# Reading an antibody's interface with a DUF3081 protein

We begin with an antibody Fv modelled against a DUF3081 domain-containing protein from Aeromonadales.

Target sequence: MQNELDNRIILEVFDKIRRFGEPYEDGHMLEGIVAKSDFDGYSVVLEGSGVTLQLNFHQSYHFEYATTGLKDQFMAKVEYIHRHFNES

Starting design: VH: QVELVQSGAEVKKPGESLKISCKGSGYNFTSTLIGWVRQAPGKGLEWMGIISPGDGDTRYSPSFQGQVTISADKSISTAYLQWSSLKASDTAMYYCATTVESEDKGQYWGQGTLVTVSS VL: DIALTQPASVSGSPGQSITISCTGTSSDGREIHLVSWYQQHPGKAPKLMIYDDSIRASGVSNRFSGSKSGNTASLTISGLQAEDEADYYCSSLDILKIVRVFGGGTKLTVL

Computed backbone of the complex, before any changes:
Amino acid sequence: MQNELDNRIILEVFDKIRRFGEPYEDGHMLEGIVAKSDFDGYSVVLEGSGVTLQLNFHQSYHFEYATTGLKDQFMAKVEYIHRHFNES
Amino acid sequence: QVELVQSGAEVKKPGESLKISCKGSGYNFTSTLIGWVRQAPGKGLEWMGIISPGDGDTRYSPSFQGQVTISADKSISTAYLQWSSLKASDTAMYYCATTVESEDKGQYWGQGTLVTVSS
Amino acid sequence: DIALTQPASVSGSPGQSITISCTGTSSDGREIHLVSWYQQHPGKAPKLMIYDDSIRASGVSNRFSGSKSGNTASLTISGLQAEDEADYYCSSLDILKIVRVFGGGTKLTVL
Repeated sequence: MQNELDNRIILEVFDKIRRFGEPYEDGHMLEGIVAKSDFDGYSVVLEGSGVTLQLNFHQSYHFEYATTGLKDQFMAKVEYIHRHFNES
Repeated sequence: QVELVQSGAEVKKPGESLKISCKGSGYNFTSTLIGWVRQAPGKGLEWMGIISPGDGDTRYSPSFQGQVTISADKSISTAYLQWSSLKASDTAMYYCATTVESEDKGQYWGQGTLVTVSS
Repeated sequence: DIALTQPASVSGSPGQSITISCTGTSSDGREIHLVSWYQQHPGKAPKLMIYDDSIRASGVSNRFSGSKSGNTASLTISGLQAEDEADYYCSSLDILKIVRVFGGGTKLTVL
């Protein structure tokens, strides 16, 4: 049951990518992770290396990935962003 | 052609019940969320809540929790906003809105339903 | 939890640039999040102009731009035109609570 991400962590990483990343398509990119949302903001998405992490309106998240190895690499980057790029 | 068509204007008295509708066409109704927004005459926009027609999951603004019921009937691609007992303060324009992420991507709004509640 | 404050009105002349502010306050001290901007002409439904703080909705003129710094979001309209005269609303979404809030709206007058 590991990988029980707090939705707050997902949102904080999404916010950091928007603030510290560069514009990229319909979103922003930081450290190879793209953060984007739908038009009304009820679904926010982090994508990288073929992995998609989506936070849904139902306050749940969902992963799409081809292999556990790709997911692990993606999560290492997400956690790196979460611990770094602090405002102060 | 994505379209949201709302039911017609209503004139009601305090204490009466009311159910207004928002029918979607031109897209996959269950693939989107339907939101409801109130605008009292001469006032700003107020978010009331949102529904997922596919599974019926619904969330309300704290200001409207317990005051209205949002529902949907996916078999006829229709969302509803309902009051059990209207108050004069319910007089407003009511909009439904959705976001389509596929073909014809965009945000779409109904034309609005004017509800007037007066003695 | 979050309240959004906008000026009641702003005005400008054709060809000028104007900026409409939207400042958030919250009981938990968090910055406003996922800001959107809507344009509403009299008698019409609102139209989404900007989402995710700064991304223009499809078909929206590049004269419209959004930004956010701290707890203040801004909508800037350059090359002001008569058709820009409308009410403008900011909105923020707390995705964790599934709660959306609108600002009180700003009436833009083109003089």

Every structure and binding outcome here is a computer prediction, not a measurement. Numbering runs sequentially along each chain. Antibody residues are marked heavy or light, and all others belong to the target.

The antibody sits mainly over the target's loops. Heavy L33, heavy I50 and light I98 meet Y42 and F57, while heavy T99, light L48 and light Y51 gather around F39. On the target's helical surface, light L34 rests against F14 and R18, and light I95 and light L96 touch L11. Each step is compared with the current lead, initially this design.

## 1. Light I95L

What does light I95L do to the interaction? Nothing notable: predicted binding holds, and the swap is set aside. In CDR-L3, leucine keeps isoleucine's contact with L11 and adds Y42, while light R100 loses its hydrogen bond to Y42.

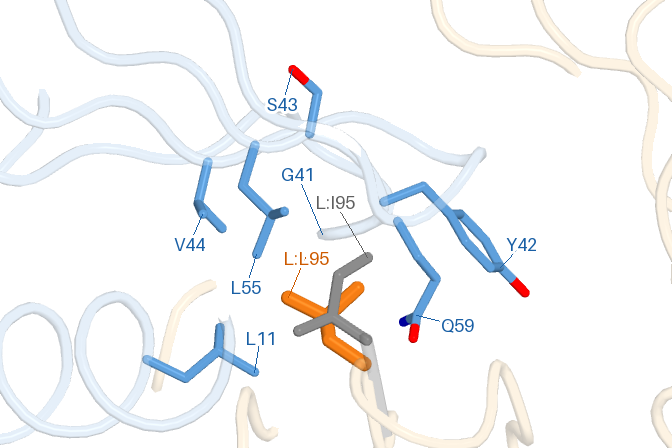
Light I95L near target L11 and Y42, with the old side chain gray, the new one orange and target residues blue. Here and below, any dashes link polar atoms that lie close in one sampled model; the text follows the consensus of the predictions, so the two can differ.

## 2. Heavy T99L

How does heavy T99L look for binding? Poor: predicted binding deteriorates, so threonine stays. This CDR-H3 residue touches F39 and hydrogen-bonds to D40. Leucine's larger side chain cannot make that bond, a plausible cause, though the variant cannot be placed reliably.

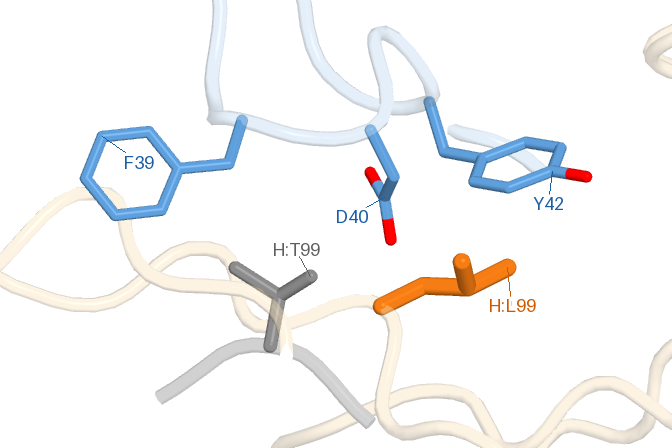
Heavy T99L laid onto the earlier design's pose, beside target F39, D40 and Y42.

## 3. Light Y51L

How would you characterise the effect of light Y51L? Neutral: computed binding is about the same, and we keep tyrosine. At this framework position, leucine gives up D38 but retains F39. Heavy W47 also loses its packing against Y42, and heavy D57 against H58, at no evident cost.

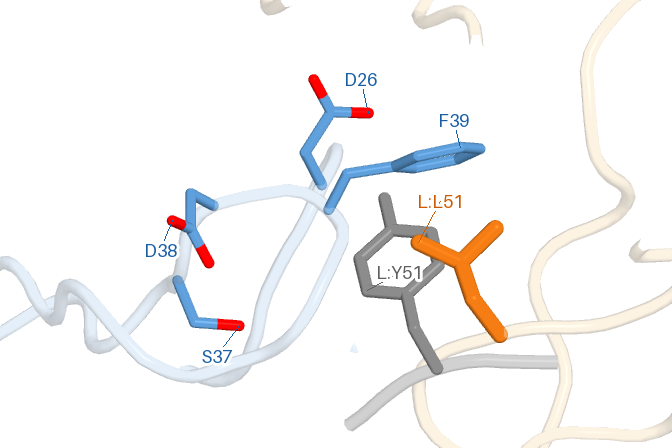
Light Y51L beside target D38 and F39.

## 4. Light L34F

Imagine changing only light L34F: how would affinity compare? It is predicted to be higher, and this becomes the current lead. In CDR-L1, phenylalanine keeps leucine's contacts with F14 and R18 and also reaches S37, D40 and G41. The broad ring probably fills space between the target's helix and loop. Heavy E101 gains packing against F39, although heavy W47 lets go of Y42 and light R100 loses its hydrogen bond there.

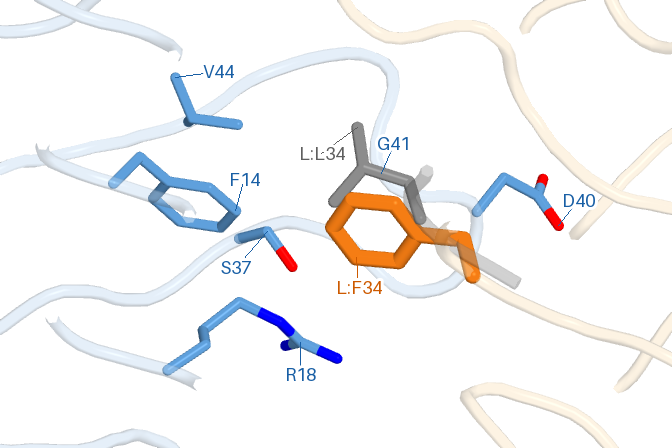
Light L34F among target F14, R18, S37, D40 and G41.

## 5. Light I95L

With light F34 in place, what does light I95L do? The modelled interaction holds steady, and isoleucine remains. Both side chains touch L11, which seems indifferent to where this hydrophobic neighbour branches.

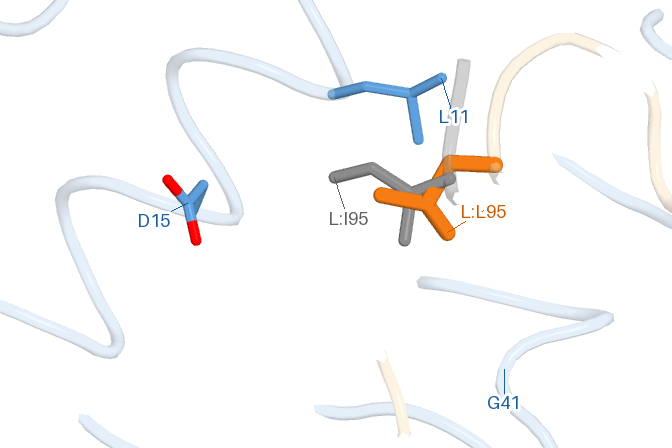
Light I95L near target L11, D15 and G41.

## 6. Light K97Q

How does light K97Q look? Unremarkable, with predicted binding unchanged and lysine retained. Neither residue makes lasting contact with the target from this CDR-L3 position, so the charge probably contributes little.

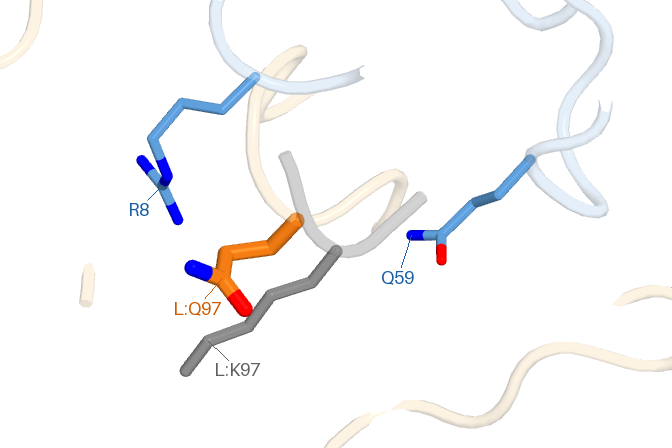
Light K97Q with target R8 and Q59.

## 7. Heavy T58N

What is the effect of heavy T58N? It is neutral in the prediction, and the current lead stands. Threonine and asparagine alike only graze F57 from CDR-H2. Elsewhere, light E31 comes near the similarly charged E87 without an apparent penalty.

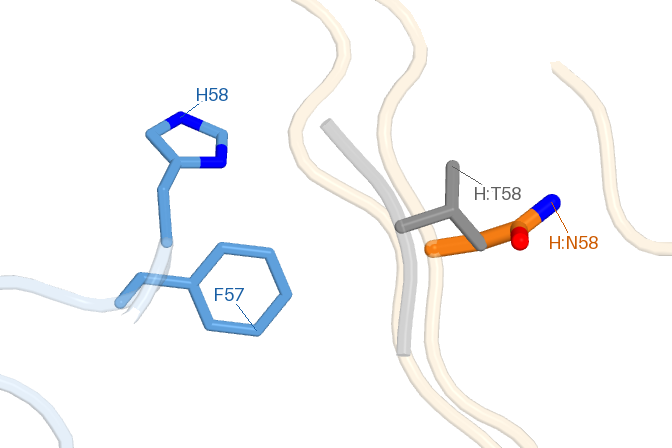
Heavy T58N near target F57 and H58.

## 8. Heavy G106W

Suppose the only difference is heavy G106W: where would affinity stand? Far lower, the prediction says, so glycine stays. This CDR-H3 glycine just brushes F39, and the variant has no dependable placement. Tryptophan may crowd the site or distort the antibody's loop, but the contacts alone cannot explain so large a loss.

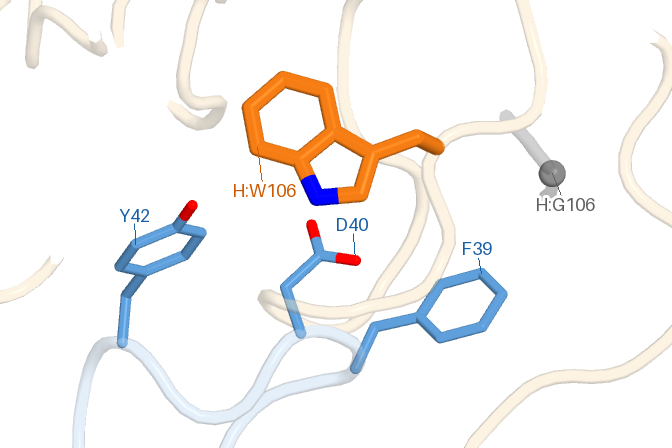
Heavy G106W laid onto the earlier design's pose, near target F39, D40 and Y42.

## 9. Light F34E

What does light F34E do to the interaction? It loosens the modelled interaction, and we keep phenylalanine. The ring spans F14, R18, S37, D40 and G41, whereas the glutamate variant's position is uncertain. You might expect pairing with R18, but lost packing and an acid near D40 could outweigh that.

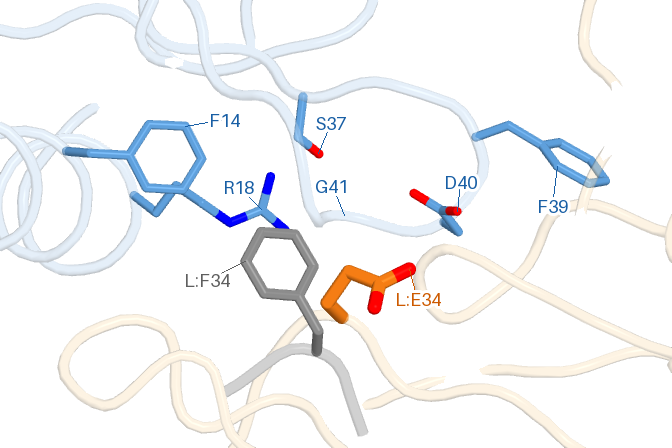
Light F34E with target F14, R18 and D40.

## 10. Heavy T58Y

How are the prospects for heavy T58Y? Unremarkable: computed binding hardly moves, and threonine stays. Even tyrosine only skims F57. Contacts shuffle elsewhere to no net benefit, with light I95, for example, trading L11 for F14.

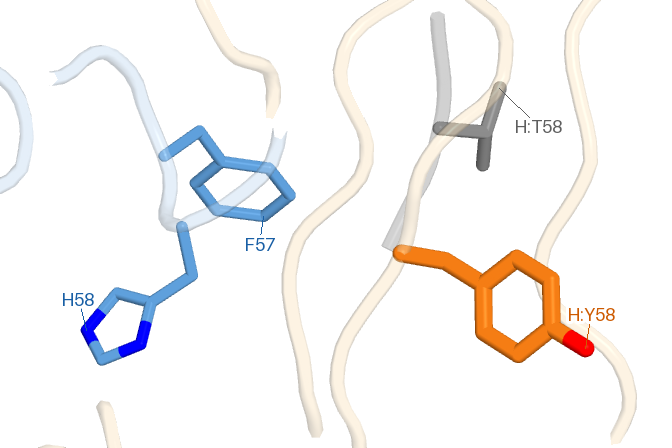
Heavy T58Y near target F57 and H58.

## 11. Heavy S52R

How would you describe the effect of heavy S52R? Neutral for predicted binding, so serine remains. Both residues lie against F57 from CDR-H2, and arginine's length and charge find no new partner.

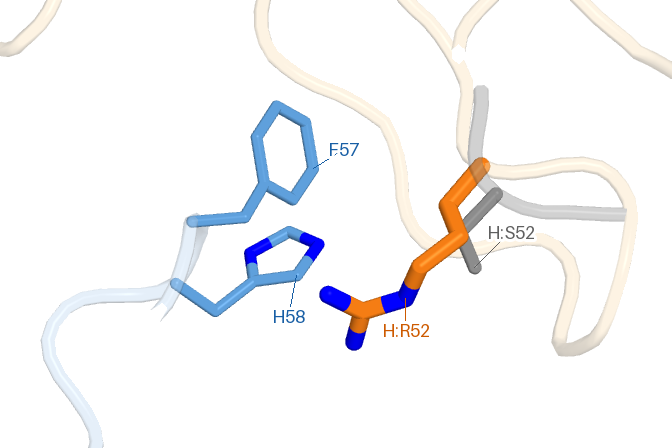
Heavy S52R beside target F57 and H58.

## 12. Heavy D57E

Picture the current lead with heavy D57E: how would affinity compare? It is expected to be comparable, and the swap is left behind. Glutamate lengthens this CDR-H2 acid but meets the same residues, F57 and H58.

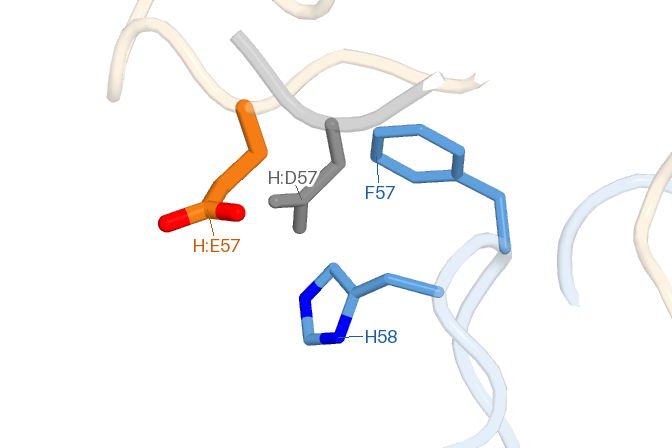
Heavy D57E beside target F57 and H58.

## 13. Heavy R59N

What happens to the interaction with heavy R59N? It holds in the model, and arginine stays. In CDR-H2, asparagine keeps the F57 contact and adds H58, while heavy D57 slips off F57. These changes may offset each other.

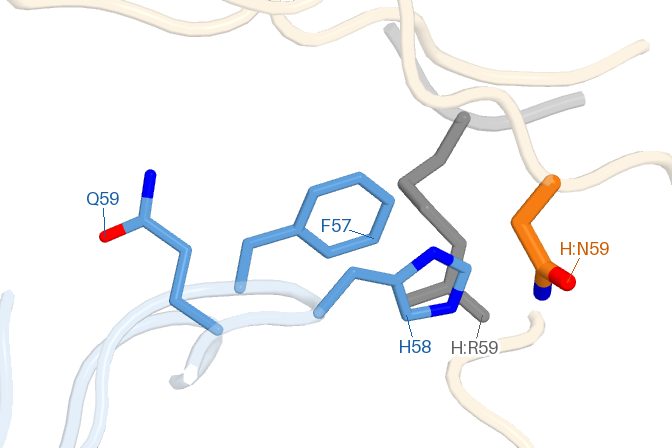
Heavy R59N near target F57, H58 and Q59.

## 14. Heavy D57N

How does heavy D57N look for binding? Much the same by prediction, so we keep aspartate. The amide retains H58 but loses F57, while light I95 leaves L11 and light L96 leaves R8. A negative charge appears optional here.

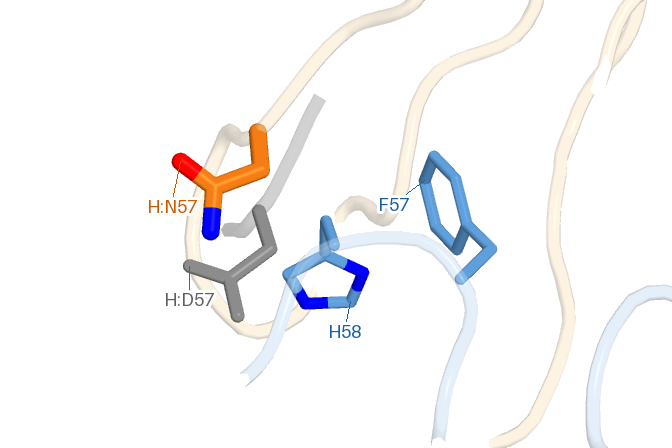
Heavy D57N beside target F57 and H58.

## 15. Light I98K

How would you judge light I98K? Favourable: predicted binding improves, and the swap joins the current lead. Isoleucine in CDR-L3 lies against Y42 and F57. Lysine gives up F57 in this model, stays against Y42 and hydrogen-bonds to its backbone. Its carbon chain seems to supply packing while its amino tip reaches a polar partner that isoleucine cannot use.

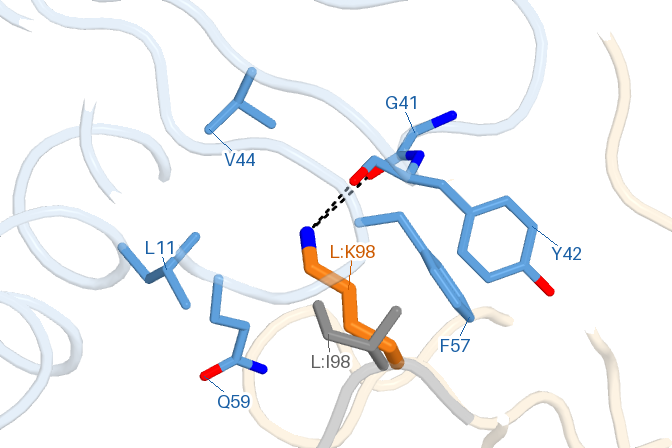
Light I98K among target Y42, F57 and Q59.

## 16. Light K98L

Imagine a version differing only by light K98L: what of its affinity? Computed affinity is lower, so lysine stays. Leucine touches Y42 and F57, as isoleucine does, but the bond to the Y42 backbone disappears, as does the backbone hydrogen bond from light L96 to Q59. This supports the idea that lysine's advantage is polar.

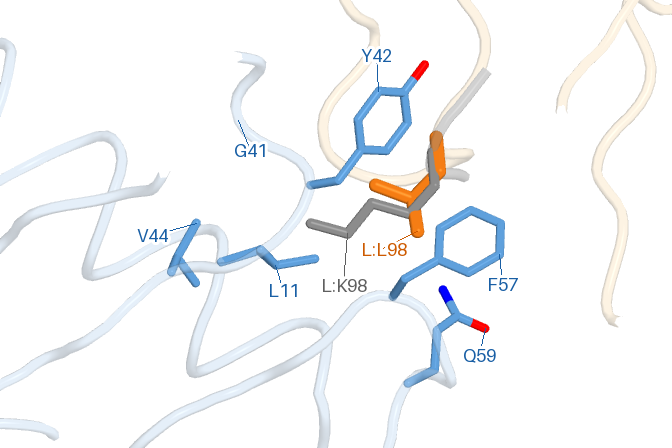
Light K98L among target Y42, F57 and Q59.

## 17. Light L96F

What does light L96F do to the interaction? It tightens the predicted interaction and is carried forward. In CDR-L3, phenylalanine preserves leucine's contacts with R8 and L11 and the backbone hydrogen bond to Q59, and extends to E12. The ring likely covers more of the helix, where even charged residues offer carbon surface.

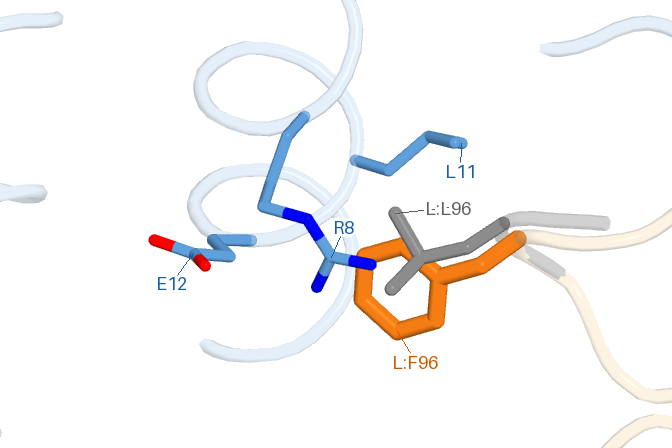
Light L96F against target R8, L11 and E12.

## 18. Light I55K

How does light I55K look? Unremarkable, with modelled binding about level and isoleucine retained. Isoleucine has no persistent target contact from CDR-L2, whereas lysine hydrogen-bonds to the backbone of D26. Perhaps that bond merely replaces one to water.

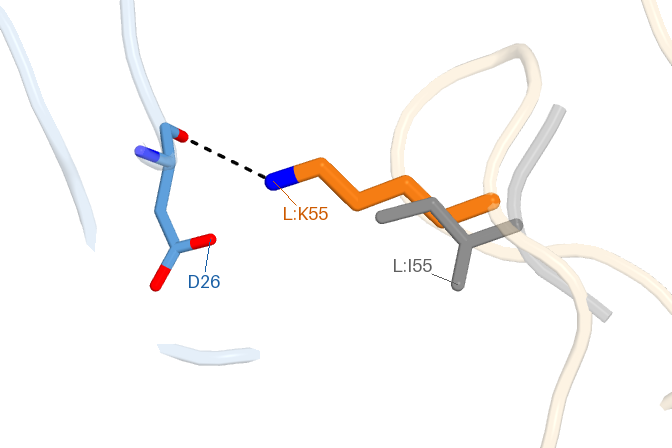
Light I55K beside target D26.

## What this target wants

The best design carries light L34F/L96F/I98K. It is predicted to bind far better than the start, with moderate confidence in the modelled interface.

Final design: VH: QVELVQSGAEVKKPGESLKISCKGSGYNFTSTLIGWVRQAPGKGLEWMGIISPGDGDTRYSPSFQGQVTISADKSISTAYLQWSSLKASDTAMYYCATTVESEDKGQYWGQGTLVTVSS VL: DIALTQPASVSGSPGQSITISCTGTSSDGREIHFVSWYQQHPGKAPKLMIYDDSIRASGVSNRFSGSKSGNTASLTISGLQAEDEADYYCSSLDIFKKVRVFGGGTKLTVL

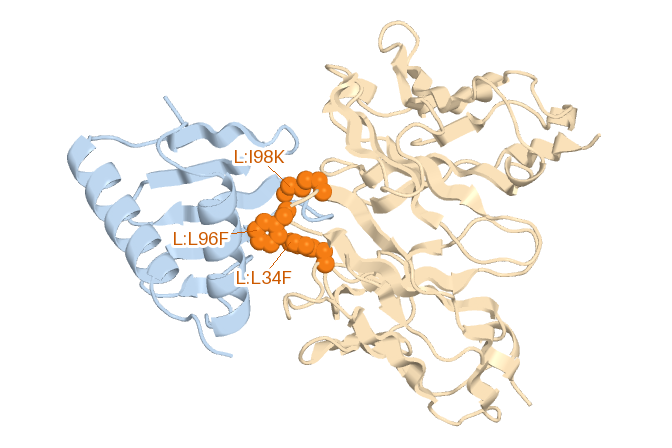
The whole final complex, with the target pale blue, the antibody pale orange and the side chains of light L34F/L96F/I98K as orange spheres.

The predictions favour phenylalanine at light 34, bridging target F14 and R18 to the loop at D40, and at light 96, along R8, L11 and E12. At light 98 they prefer lysine, which both lies against Y42 and bonds to its backbone, over isoleucine or leucine.

Around these, hydrophobic heavy L33 and heavy I50 cover Y42 and F57, and light D52 forms a salt bridge with R18, though no step tests them. Beside F39 and D40, the predictions favour keeping small, polar heavy T99 and tiny heavy G106.

They argue against leucine at heavy 99, glutamate at light 34 and especially tryptophan at heavy 106. The CDR-H2 positions tested near F57 and H58 tolerate change but offer no predicted gain.